# Fitting a two-helix minibinder to an AbrB/MazE/SpoVT family protein

The chemical problem at this site is how to cover a greasy surface that has polar groups scattered through it. The target, an AbrB/MazE/SpoVT family DNA-binding domain-containing protein from Paenibacillus macquariensis, presents mostly helices, mixing aliphatic and aromatic side chains with acids, amides and arginines. A binder has to bury the hydrophobic parts without stranding the polar ones.

Target sequence: MTADEIMTEIEIMDNGQRIKLLGLLYDKHFNNSGRTWEEVQEERYLKIEAESEPIDTDGQVTIPIEIRTKLNLNTGDTVLFQFQFGRCYVVKTEDSLD

Starting binder, 65 residues: MSEEERALYELMLRFFRLQRRVFKRMIENGEDPIKAMVIYEMAEENLAILREKLGITEAEDLADQ

Computed backbone of the complex, before any changes:
């Protein structure tokens, strides 16, 4: 079976099966941690620190207290939004002390 | 590196690139975006390893997205 034929079969798989196949390839060829793809995935999923309440009709959302504490965000502070490859990073604006 | 090993890594590269595109699309469309984002990050890490093994630059990989 050629590489093109194999990729055709992979492309018609449902996404759940492709995710499972990724895990098998990772576990066999890239895994130097002693943990499976699924264990790493679950560990990272569990590291999600907080989830906000729904954005309101004015486009506003409260930053969860857990995030404000970790970033040392207080009233009057600002944040930067960085958007790369479908991910948004929220970081505290660095203060310039004159 | 053997011919068989290189052929395997090239196939894995094509597969990981496909899945990176799929997960990027899922994130953009809001389809299970938290889980998709975790898997996207893991795929990107493995693509970096594959690029190093195959001698492919990051610029070549970005053109594939």
């Amino acid at each position: 079976m050629t590489a093109d034929e194999i990729m055709t079969e992979i492309e018609i798989m449902d996404n759940g099966q492709r995710i499972k196949l990724l895990g098998l390839l990772y576990d066999k060829h890239f895994n130097n941690s002693g943990r499976t793809w699924e264990e790493v995935q679950e560990e990272r999923y569990l590291k999600i620190e907080a989830e906000s309440e729904p954005i309101d009709t004015d486009g506003q959302v409260t930053i969860p207290i857990e995030i404000r504490t970790k970033l040392n965000l207080n009233t009057g502070d600002t944040v930067l939004f960085q958007f790369q490859f479908g991910r948004c990073y929220v970081v505290k604006t660095e203060d310039s002390l004159d | 590196m053997s011919e068989e090993e290189r052929a395997l890594y090239e196939l894995m590269l094509r597969f990981f690139r496909l899945q990176r595109r799929v997960f990027k699309r899922m994130i953009e469309n809001g389809e299970d975006p938290i889980k998709a984002m975790v898997i996207y990050e893991m795929a990107e890490e493995n693509l970096a390893i594959l690029r190093e093994k195959l001698g492919i630059t990051e610029a070549e990989d970005l053109a594939d997205q």

Every structure and outcome here comes from computational prediction, and none from an assay. Each design is built on the running best and compared with it.

## Leu11Ile + Arg14Trp

In the binder's first helix, Leu11 rests against target Ala3, Ile6 and Met7, while Arg14 forms a salt bridge with target Asp4 and lies along Met7. Predicted binding after this pair of changes is reduced. The binder cannot be placed reliably, so there are no new contacts to read. Tryptophan cannot supply the salt bridge, though the β-branched isoleucine could also be responsible.

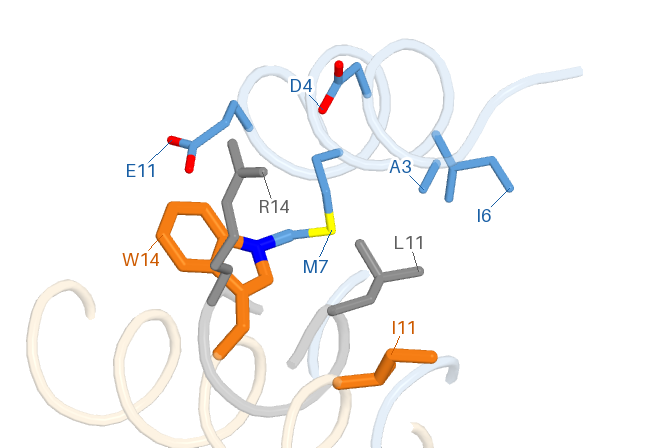
Leu11Ile + Arg14Trp beside target Ala3, Asp4, Ile6, Met7 and Glu11, with old side chains gray, new ones orange and target residues blue. Dashes in these pictures mark polar contacts in a single prediction; some don't hold up in repeat predictions, and the text doesn't count them.

## Arg14His

Here only binder Arg14, the partner of target Asp4 and Met7, changes. The variant is predicted to be less able to bind the target. Again the binding arrangement is uncertain. Histidine is shorter and mostly neutral, which suggests that arginine's reach, charge or both matter.

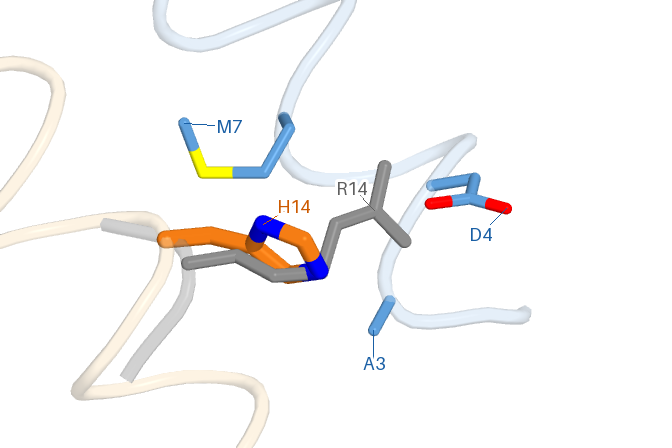
Arg14His with target Ala3, Asp4 and Met7.

## Arg14Lys + Met26Asp + Leu50Trp

Binder Arg14 changes along with Met26, which grazes target Asn15, and Leu50, which meets target Phe30 from the second helix. With these introduced, predicted affinity falls. No trustworthy complex emerges. Lysine keeps the positive charge, but with a new acid and a bulky ring arriving too, its adequacy cannot be judged.

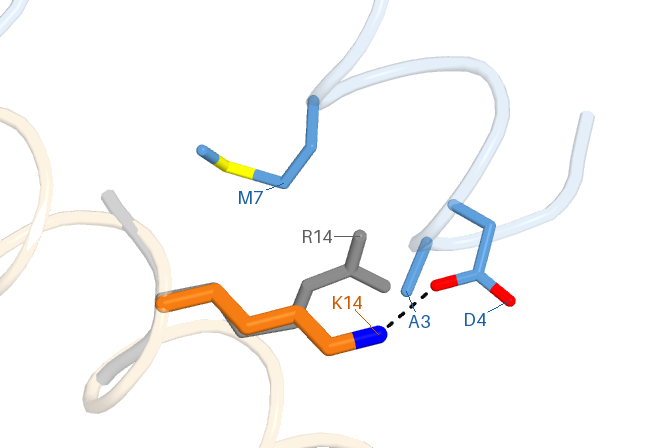
Arg14Lys with target Ala3, Asp4 and Met7.

## Phe23Leu

Binder Phe23, in the first helix, lies against target Asn15 and Ile19. Swapping it for leucine raises predicted affinity, and this becomes the running best.

Leu23 only brushes Ile19. Elsewhere, binder Tyr9 reaches target Phe30 and binder Lys35 reaches target Tyr45, while binder Phe16 loses Phe30 and binder Gln19 stops leaning on target Arg18. The smaller side chain may let the helices settle more comfortably.

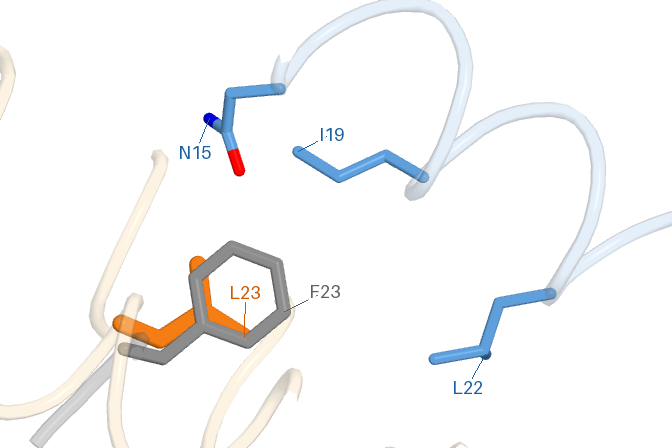
Phe23Leu with target Asn15, Ile19 and Leu22.

## Ala43Val + Asn46Ser + Ile49Val

In the binder's second helix, Ala43 skims target Trp37, Asn46 contacts target Tyr26 and Phe30, and Ile49 also meets Phe30. Predicted binding after these changes is greatly improved, and all three carry forward.

Val43 lightly contacts target Leu22 and Trp37, while Ser46 and Val49 both sit against Phe30. Binder Phe16 gains target Leu25 and Phe30, as binder Leu8 and Tyr9 let go of target His29 and Phe30 respectively. Trimming the side chains around Phe30 plausibly allows a closer fit, but no single change can take the credit.

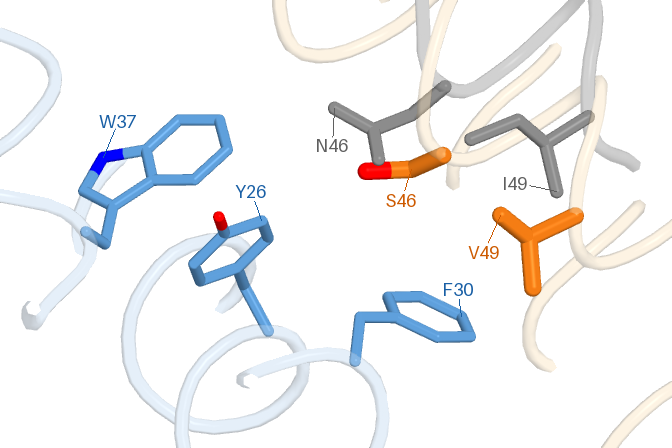
Asn46Ser and Ile49Val with target Tyr26, Phe30 and Trp37.

## Tyr9Lys + Pro33Ala

Binder Tyr9 now has no consistent target partner, and Pro33, at the start of the second helix, just reaches target Arg87. The variant is expected to bind about as well as the running best, which stays. Neither new residue holds a contact, so both positions look peripheral.

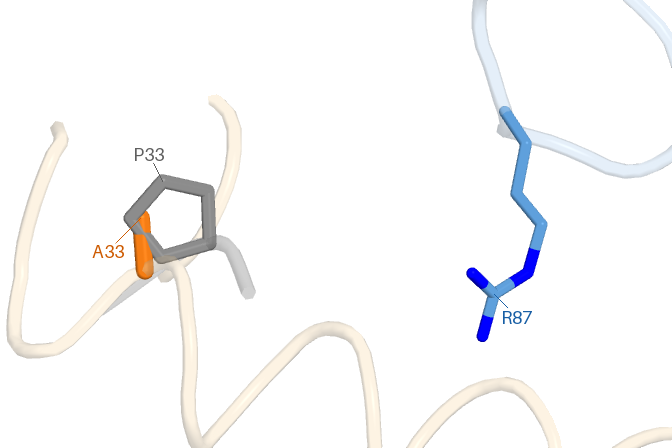
Pro33Ala with target Arg87.

## Ile34Gly

Binder Ile34 sits against target Tyr45 early in the second helix. With glycine introduced, predicted affinity holds steady, and the change is not kept.

Gly34 is only loosely near target Tyr45, Ile48 and Glu51. Binder Val38 picks up Tyr45 and binder Glu41 forms a salt bridge with target Arg87, though binder Phe16 loses target Leu25. Val38 may be making up for the missing side chain.

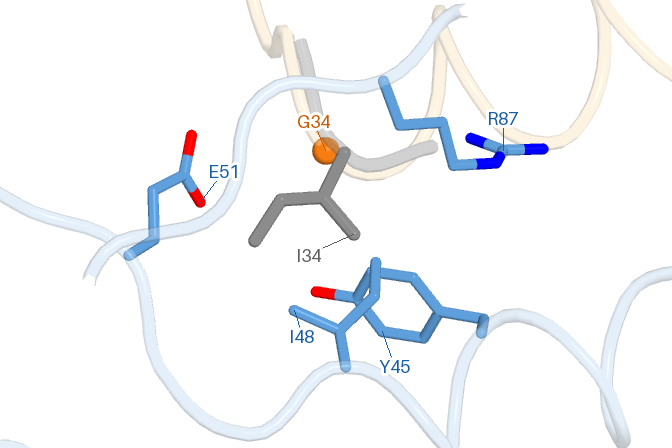
Ile34Gly with target Tyr45, Ile48, Glu51 and Arg87.

## Tyr9Lys + Val22Thr + Pro33Ala

Binder Tyr9 is free of the target, Val22 skims target Asn15 and Arg18, and Pro33 skims target Arg87. Changing all three leaves predicted affinity about the same, so the running best stands. Thr22 keeps valine's light contacts, while Lys9 and Ala33 make no lasting ones. Threonine's similar shape probably suits this polar edge equally well.

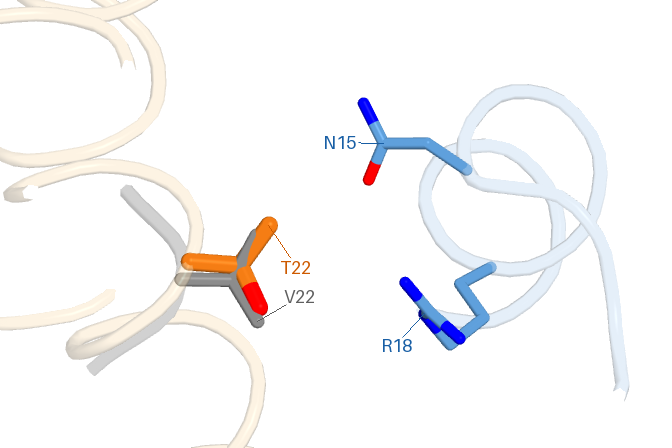
Val22Thr with target Asn15 and Arg18.

## Pro33Ala + Ile34Gly

These binder neighbors lie near target Arg87 and against target Tyr45, respectively. Predicted binding after the double change is essentially unchanged, and it is set aside. Ala33 has no regular partner, Gly34 hardly reaches Tyr45, and binder Val38 again takes up that ring. This end of the helix seems tolerant.

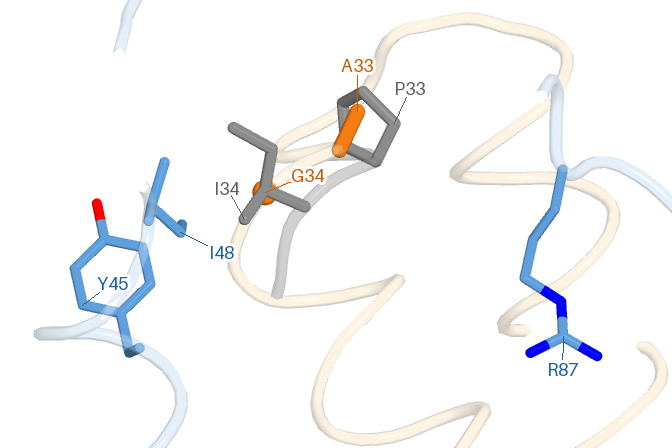
Pro33Ala + Ile34Gly with target Tyr45, Ile48 and Arg87.

## Phe15Trp

Binder Phe15 sits in the first helix, surrounded by target Ile10, Arg18, Leu21, Leu22 and Leu25. The tryptophan variant is predicted to be far less able to bind.

Trp15 touches the same residues, but binder Met12 loses target His29, and binder Phe16 loses target Leu25 and Phe30. The likely reading is that the pocket fits phenylalanine closely and a larger ring pushes its neighbors out of position.

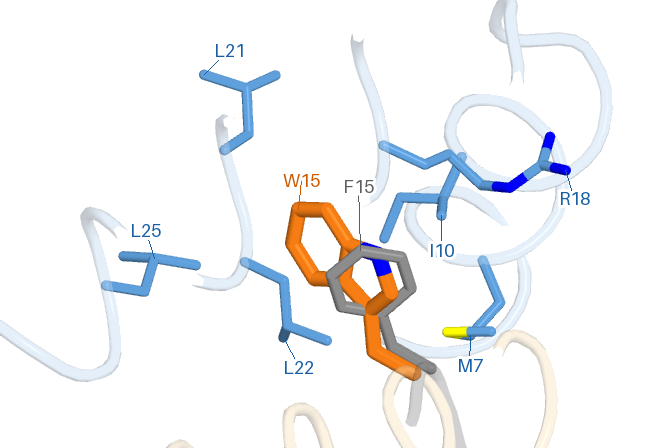
Phe15Trp with target Met7, Ile10, Arg18, Leu21, Leu22 and Leu25.

## Leu13Phe + Ile34Gly

Binder Leu13, in the first helix, makes no persistent target contact, and Ile34 rests on target Tyr45. With both changes introduced, predicted affinity rises, giving a new running best.

Phe13 also stays clear of the target, and Gly34 only grazes target Tyr45 and Arg87. Binder Val38, Met42 and Val43 gain target Tyr45, Tyr26 and Leu22, respectively. Since Ile34Gly alone was neutral, Phe13 or the combination appears responsible, though its own contacts do not explain how.

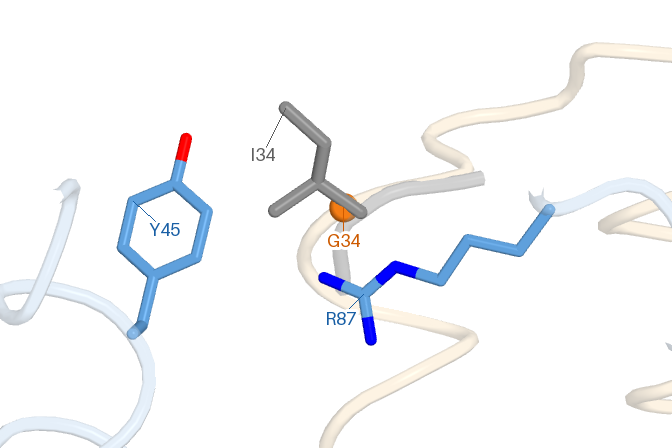
Ile34Gly with target Tyr45 and Arg87.

## Arg14Tyr + Phe15Tyr

Binder Arg14 pairs with target Asp4 and touches Met7, while Phe15 fills the leucine-rich pocket. Putting tyrosine at both lowers predicted affinity sharply.

Tyr14 finds no stable partner. Tyr15 stays in the pocket and hydrogen bonds to the backbone of target Arg18, but binder Leu11, Met12 and Phe16 lose target Met7, His29 and Phe30, respectively. The new bond apparently cannot offset the lost salt bridge and disturbed packing, and either change could dominate.

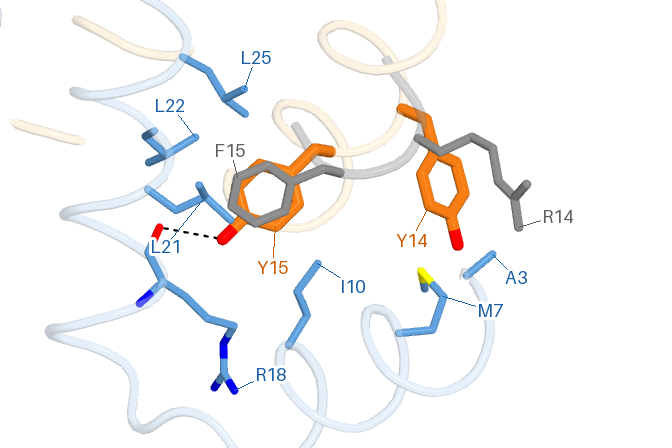
Arg14Tyr + Phe15Tyr with target Ala3, Met7, Ile10, Arg18, Leu21, Leu22 and Leu25.

## Ile27Tyr

Binder Ile27, late in the first helix, leans on Phe85 in a target loop. Predicted binding after the change to tyrosine is reduced. Tyr27 holds no target contact, and binder Met42 loses target Tyr26. A compact aliphatic group probably fits beside this loop better than a long, rigid ring.

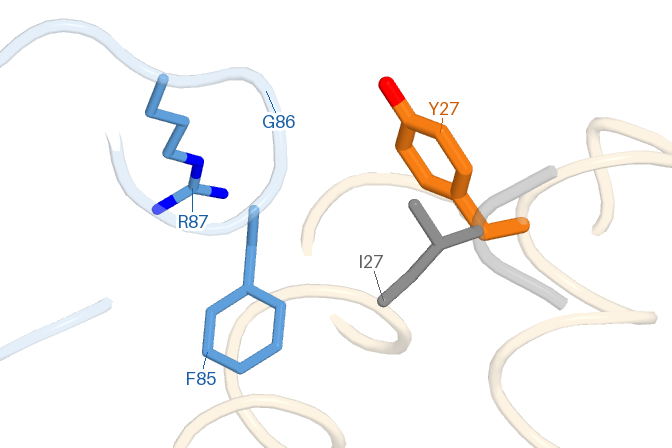
Ile27Tyr with target Phe85, Gly86 and Arg87.

## Phe16Ser + Leu23Phe

Binder Phe16 covers target Leu22, Leu25 and Phe30, and Leu23 brushes target Ile19. This variant is expected to be less able to bind.

Ser16 hydrogen bonds to target Tyr26 but abandons the hydrophobic patch, while Phe23 recovers its original contacts with target Asn15 and Ile19. Uncovering that patch is probably costly, but the design also undoes an earlier gain, so serine cannot be blamed alone.

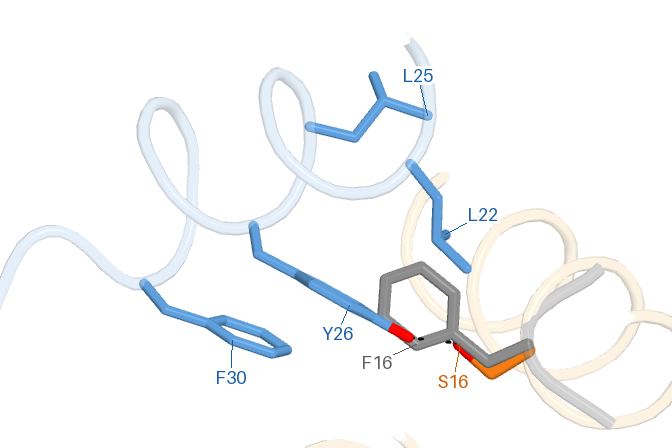
Phe16Ser with target Leu22, Leu25, Tyr26 and Phe30.

## Leu18Gln + Lys35Ser + Glu41Asp

Binder Leu18 contacts target Met7 and Glu11, Lys35 lies along target Tyr45, and Glu41 only just meets target Arg87. With all three replaced, predicted affinity falls.

Gln18 keeps Met7 and hydrogen bonds to Glu11, Asp41 forms a salt bridge with Arg87, and Ser35 merely skims target Gln41 and Tyr45. Meanwhile, binder Gln19 loses its hydrogen bonds to target Asn15 and Arg18. The new polar pairs may not repay those losses and the reduced nonpolar cover.

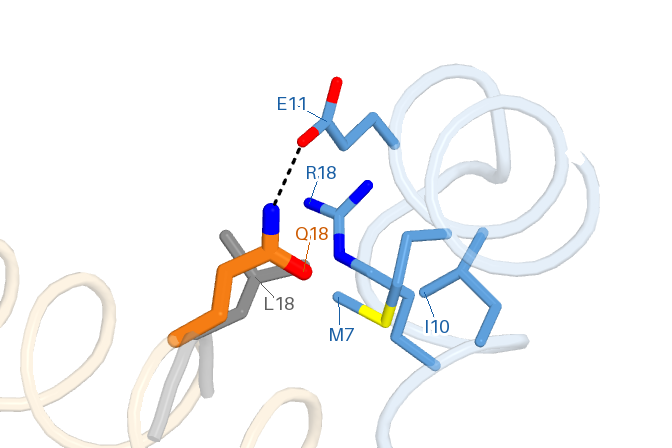
Leu18Gln with target Met7, Ile10, Glu11 and Arg18.

## Glu41Arg

Binder Glu41, in the second helix, is in slight contact with target Arg87. Reversing its charge leaves predicted affinity about where it was, and glutamate stays. Arg41 hydrogen bonds to target Gln84 instead, suggesting that pairing with Arg87 contributes little here.

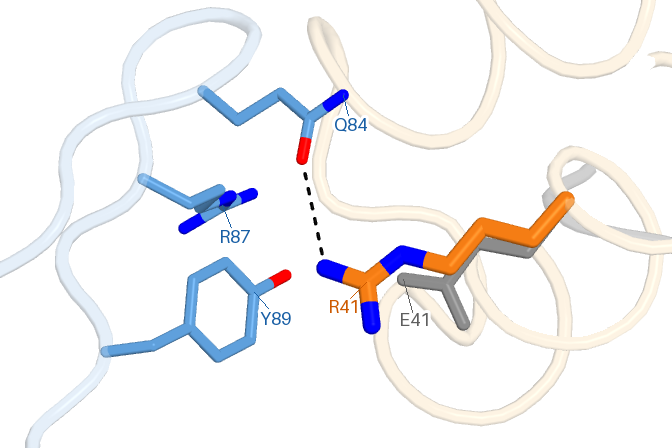
Glu41Arg with target Gln84, Arg87 and Tyr89.

## Leu8His + Met37Trp

Binder Leu8 grazes target His29, and Met37 lies against Arg87 on a target strand. Predicted binding after these changes is reduced. His8 hydrogen bonds to His29, while Trp37 keeps only a faint contact with Arg87. Flexible methionine may follow the arginine side chain better, although the two changes are not separated.

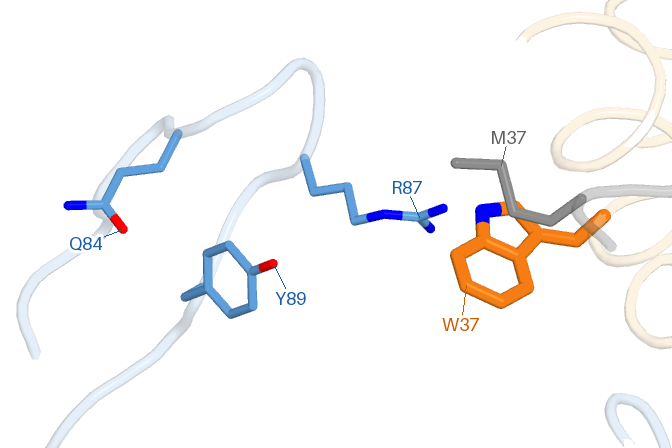
Met37Trp with target Gln84, Arg87 and Tyr89.

## Arg14Trp + Phe15Leu + Phe16Trp

Binder Arg14 holds target Asp4 and Met7, Phe15 occupies its pocket, and Phe16 spans target Leu22, Leu25 and Phe30. The variant is predicted to be less able to bind.

Trp14 spreads over target Met7, Ile10 and Glu11, with no salt bridge. Leu15 no longer reaches target Ile10 or Leu25, and Trp16 trades Phe30 for target Tyr26. Binder Leu11 also loses target Ala3, Ile6 and Met7. Together, the changes seem to underfill the pocket and unseat this stretch of helix.

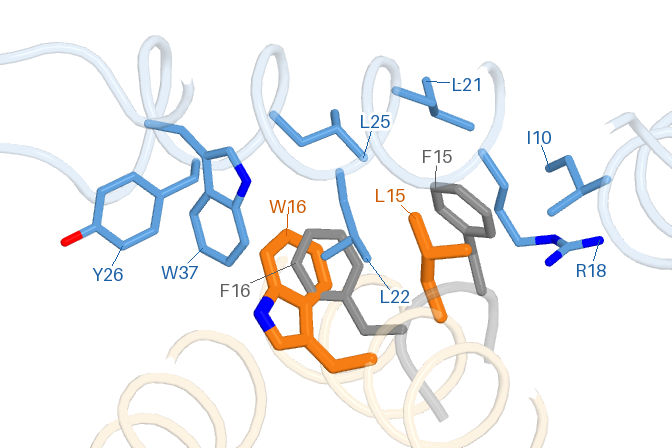
Phe15Leu and Phe16Trp with target Ile10, Arg18, Leu21, Leu22, Leu25, Tyr26 and Trp37.

## Lys24Arg

Binder Lys24, in the first helix, rests against target Phe85. With arginine introduced, predicted affinity holds steady, and lysine is retained. Arg24 makes no consistent target contact, so the lysine's contact appears dispensable.

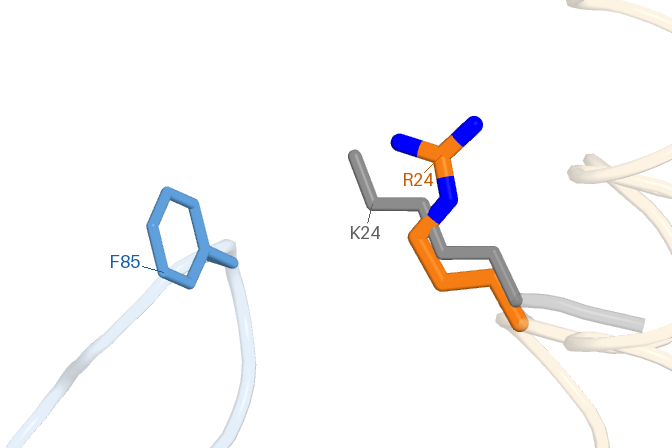
Lys24Arg with target Phe85.

## What this target wants from a binder

The overall best design carries Leu13Phe + Phe23Leu + Ile34Gly + Ala43Val + Asn46Ser + Ile49Val. It is predicted to bind far better than the start, with a confidently modelled interface.

Final sequence: MSEEERALYELMFRFFRLQRRVLKRMIENGEDPGKAMVIYEMVEESLAVLREKLGITEAEDLADQ

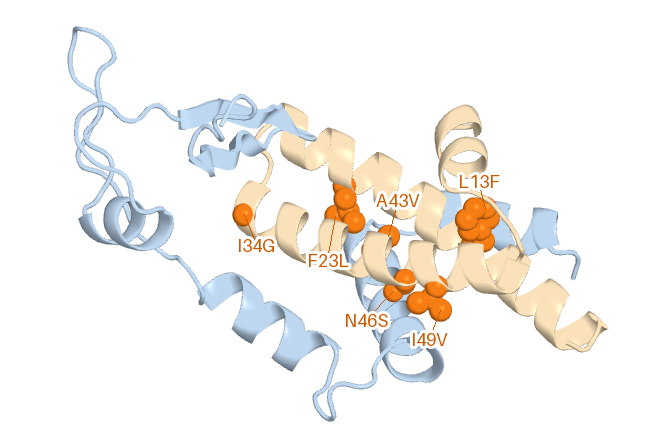
The final complex, with the target pale blue, the binder pale orange and side chains that differ from the start as orange spheres.

On the binder's first helix, the predictions favor a closely fitted hydrophobic face: Phe15 in the pocket around target Leu21, Leu22 and Leu25, flanked by Leu11, Met12, Phe16 and Leu18. Binder Arg14 supplies a long, positive side chain for target Asp4, and binder Gln19 hydrogen bonds to target Asn15 and Arg18. Aliphatic residues are preferred over the aromatics tried at binder positions 23 and 27.

On the second helix, binder Val38, Ile39 and Met42 cover the region around target Trp37, Gln41 and Tyr45, and binder Glu45 pairs with target Arg44, though these binder residues were never varied. The predictions favor Val43, Ser46 and Val49 as a set, with the last two small enough to sit snugly by target Phe30. Phe13 with Gly34 is also favored, for reasons that remain unclear.

Binder positions 9, 22, 24, 33 and 41 tolerate the alternatives tried. The predictions argue against replacing Arg14, enlarging Phe15, or giving up hydrophobic cover for an extra hydrogen bond.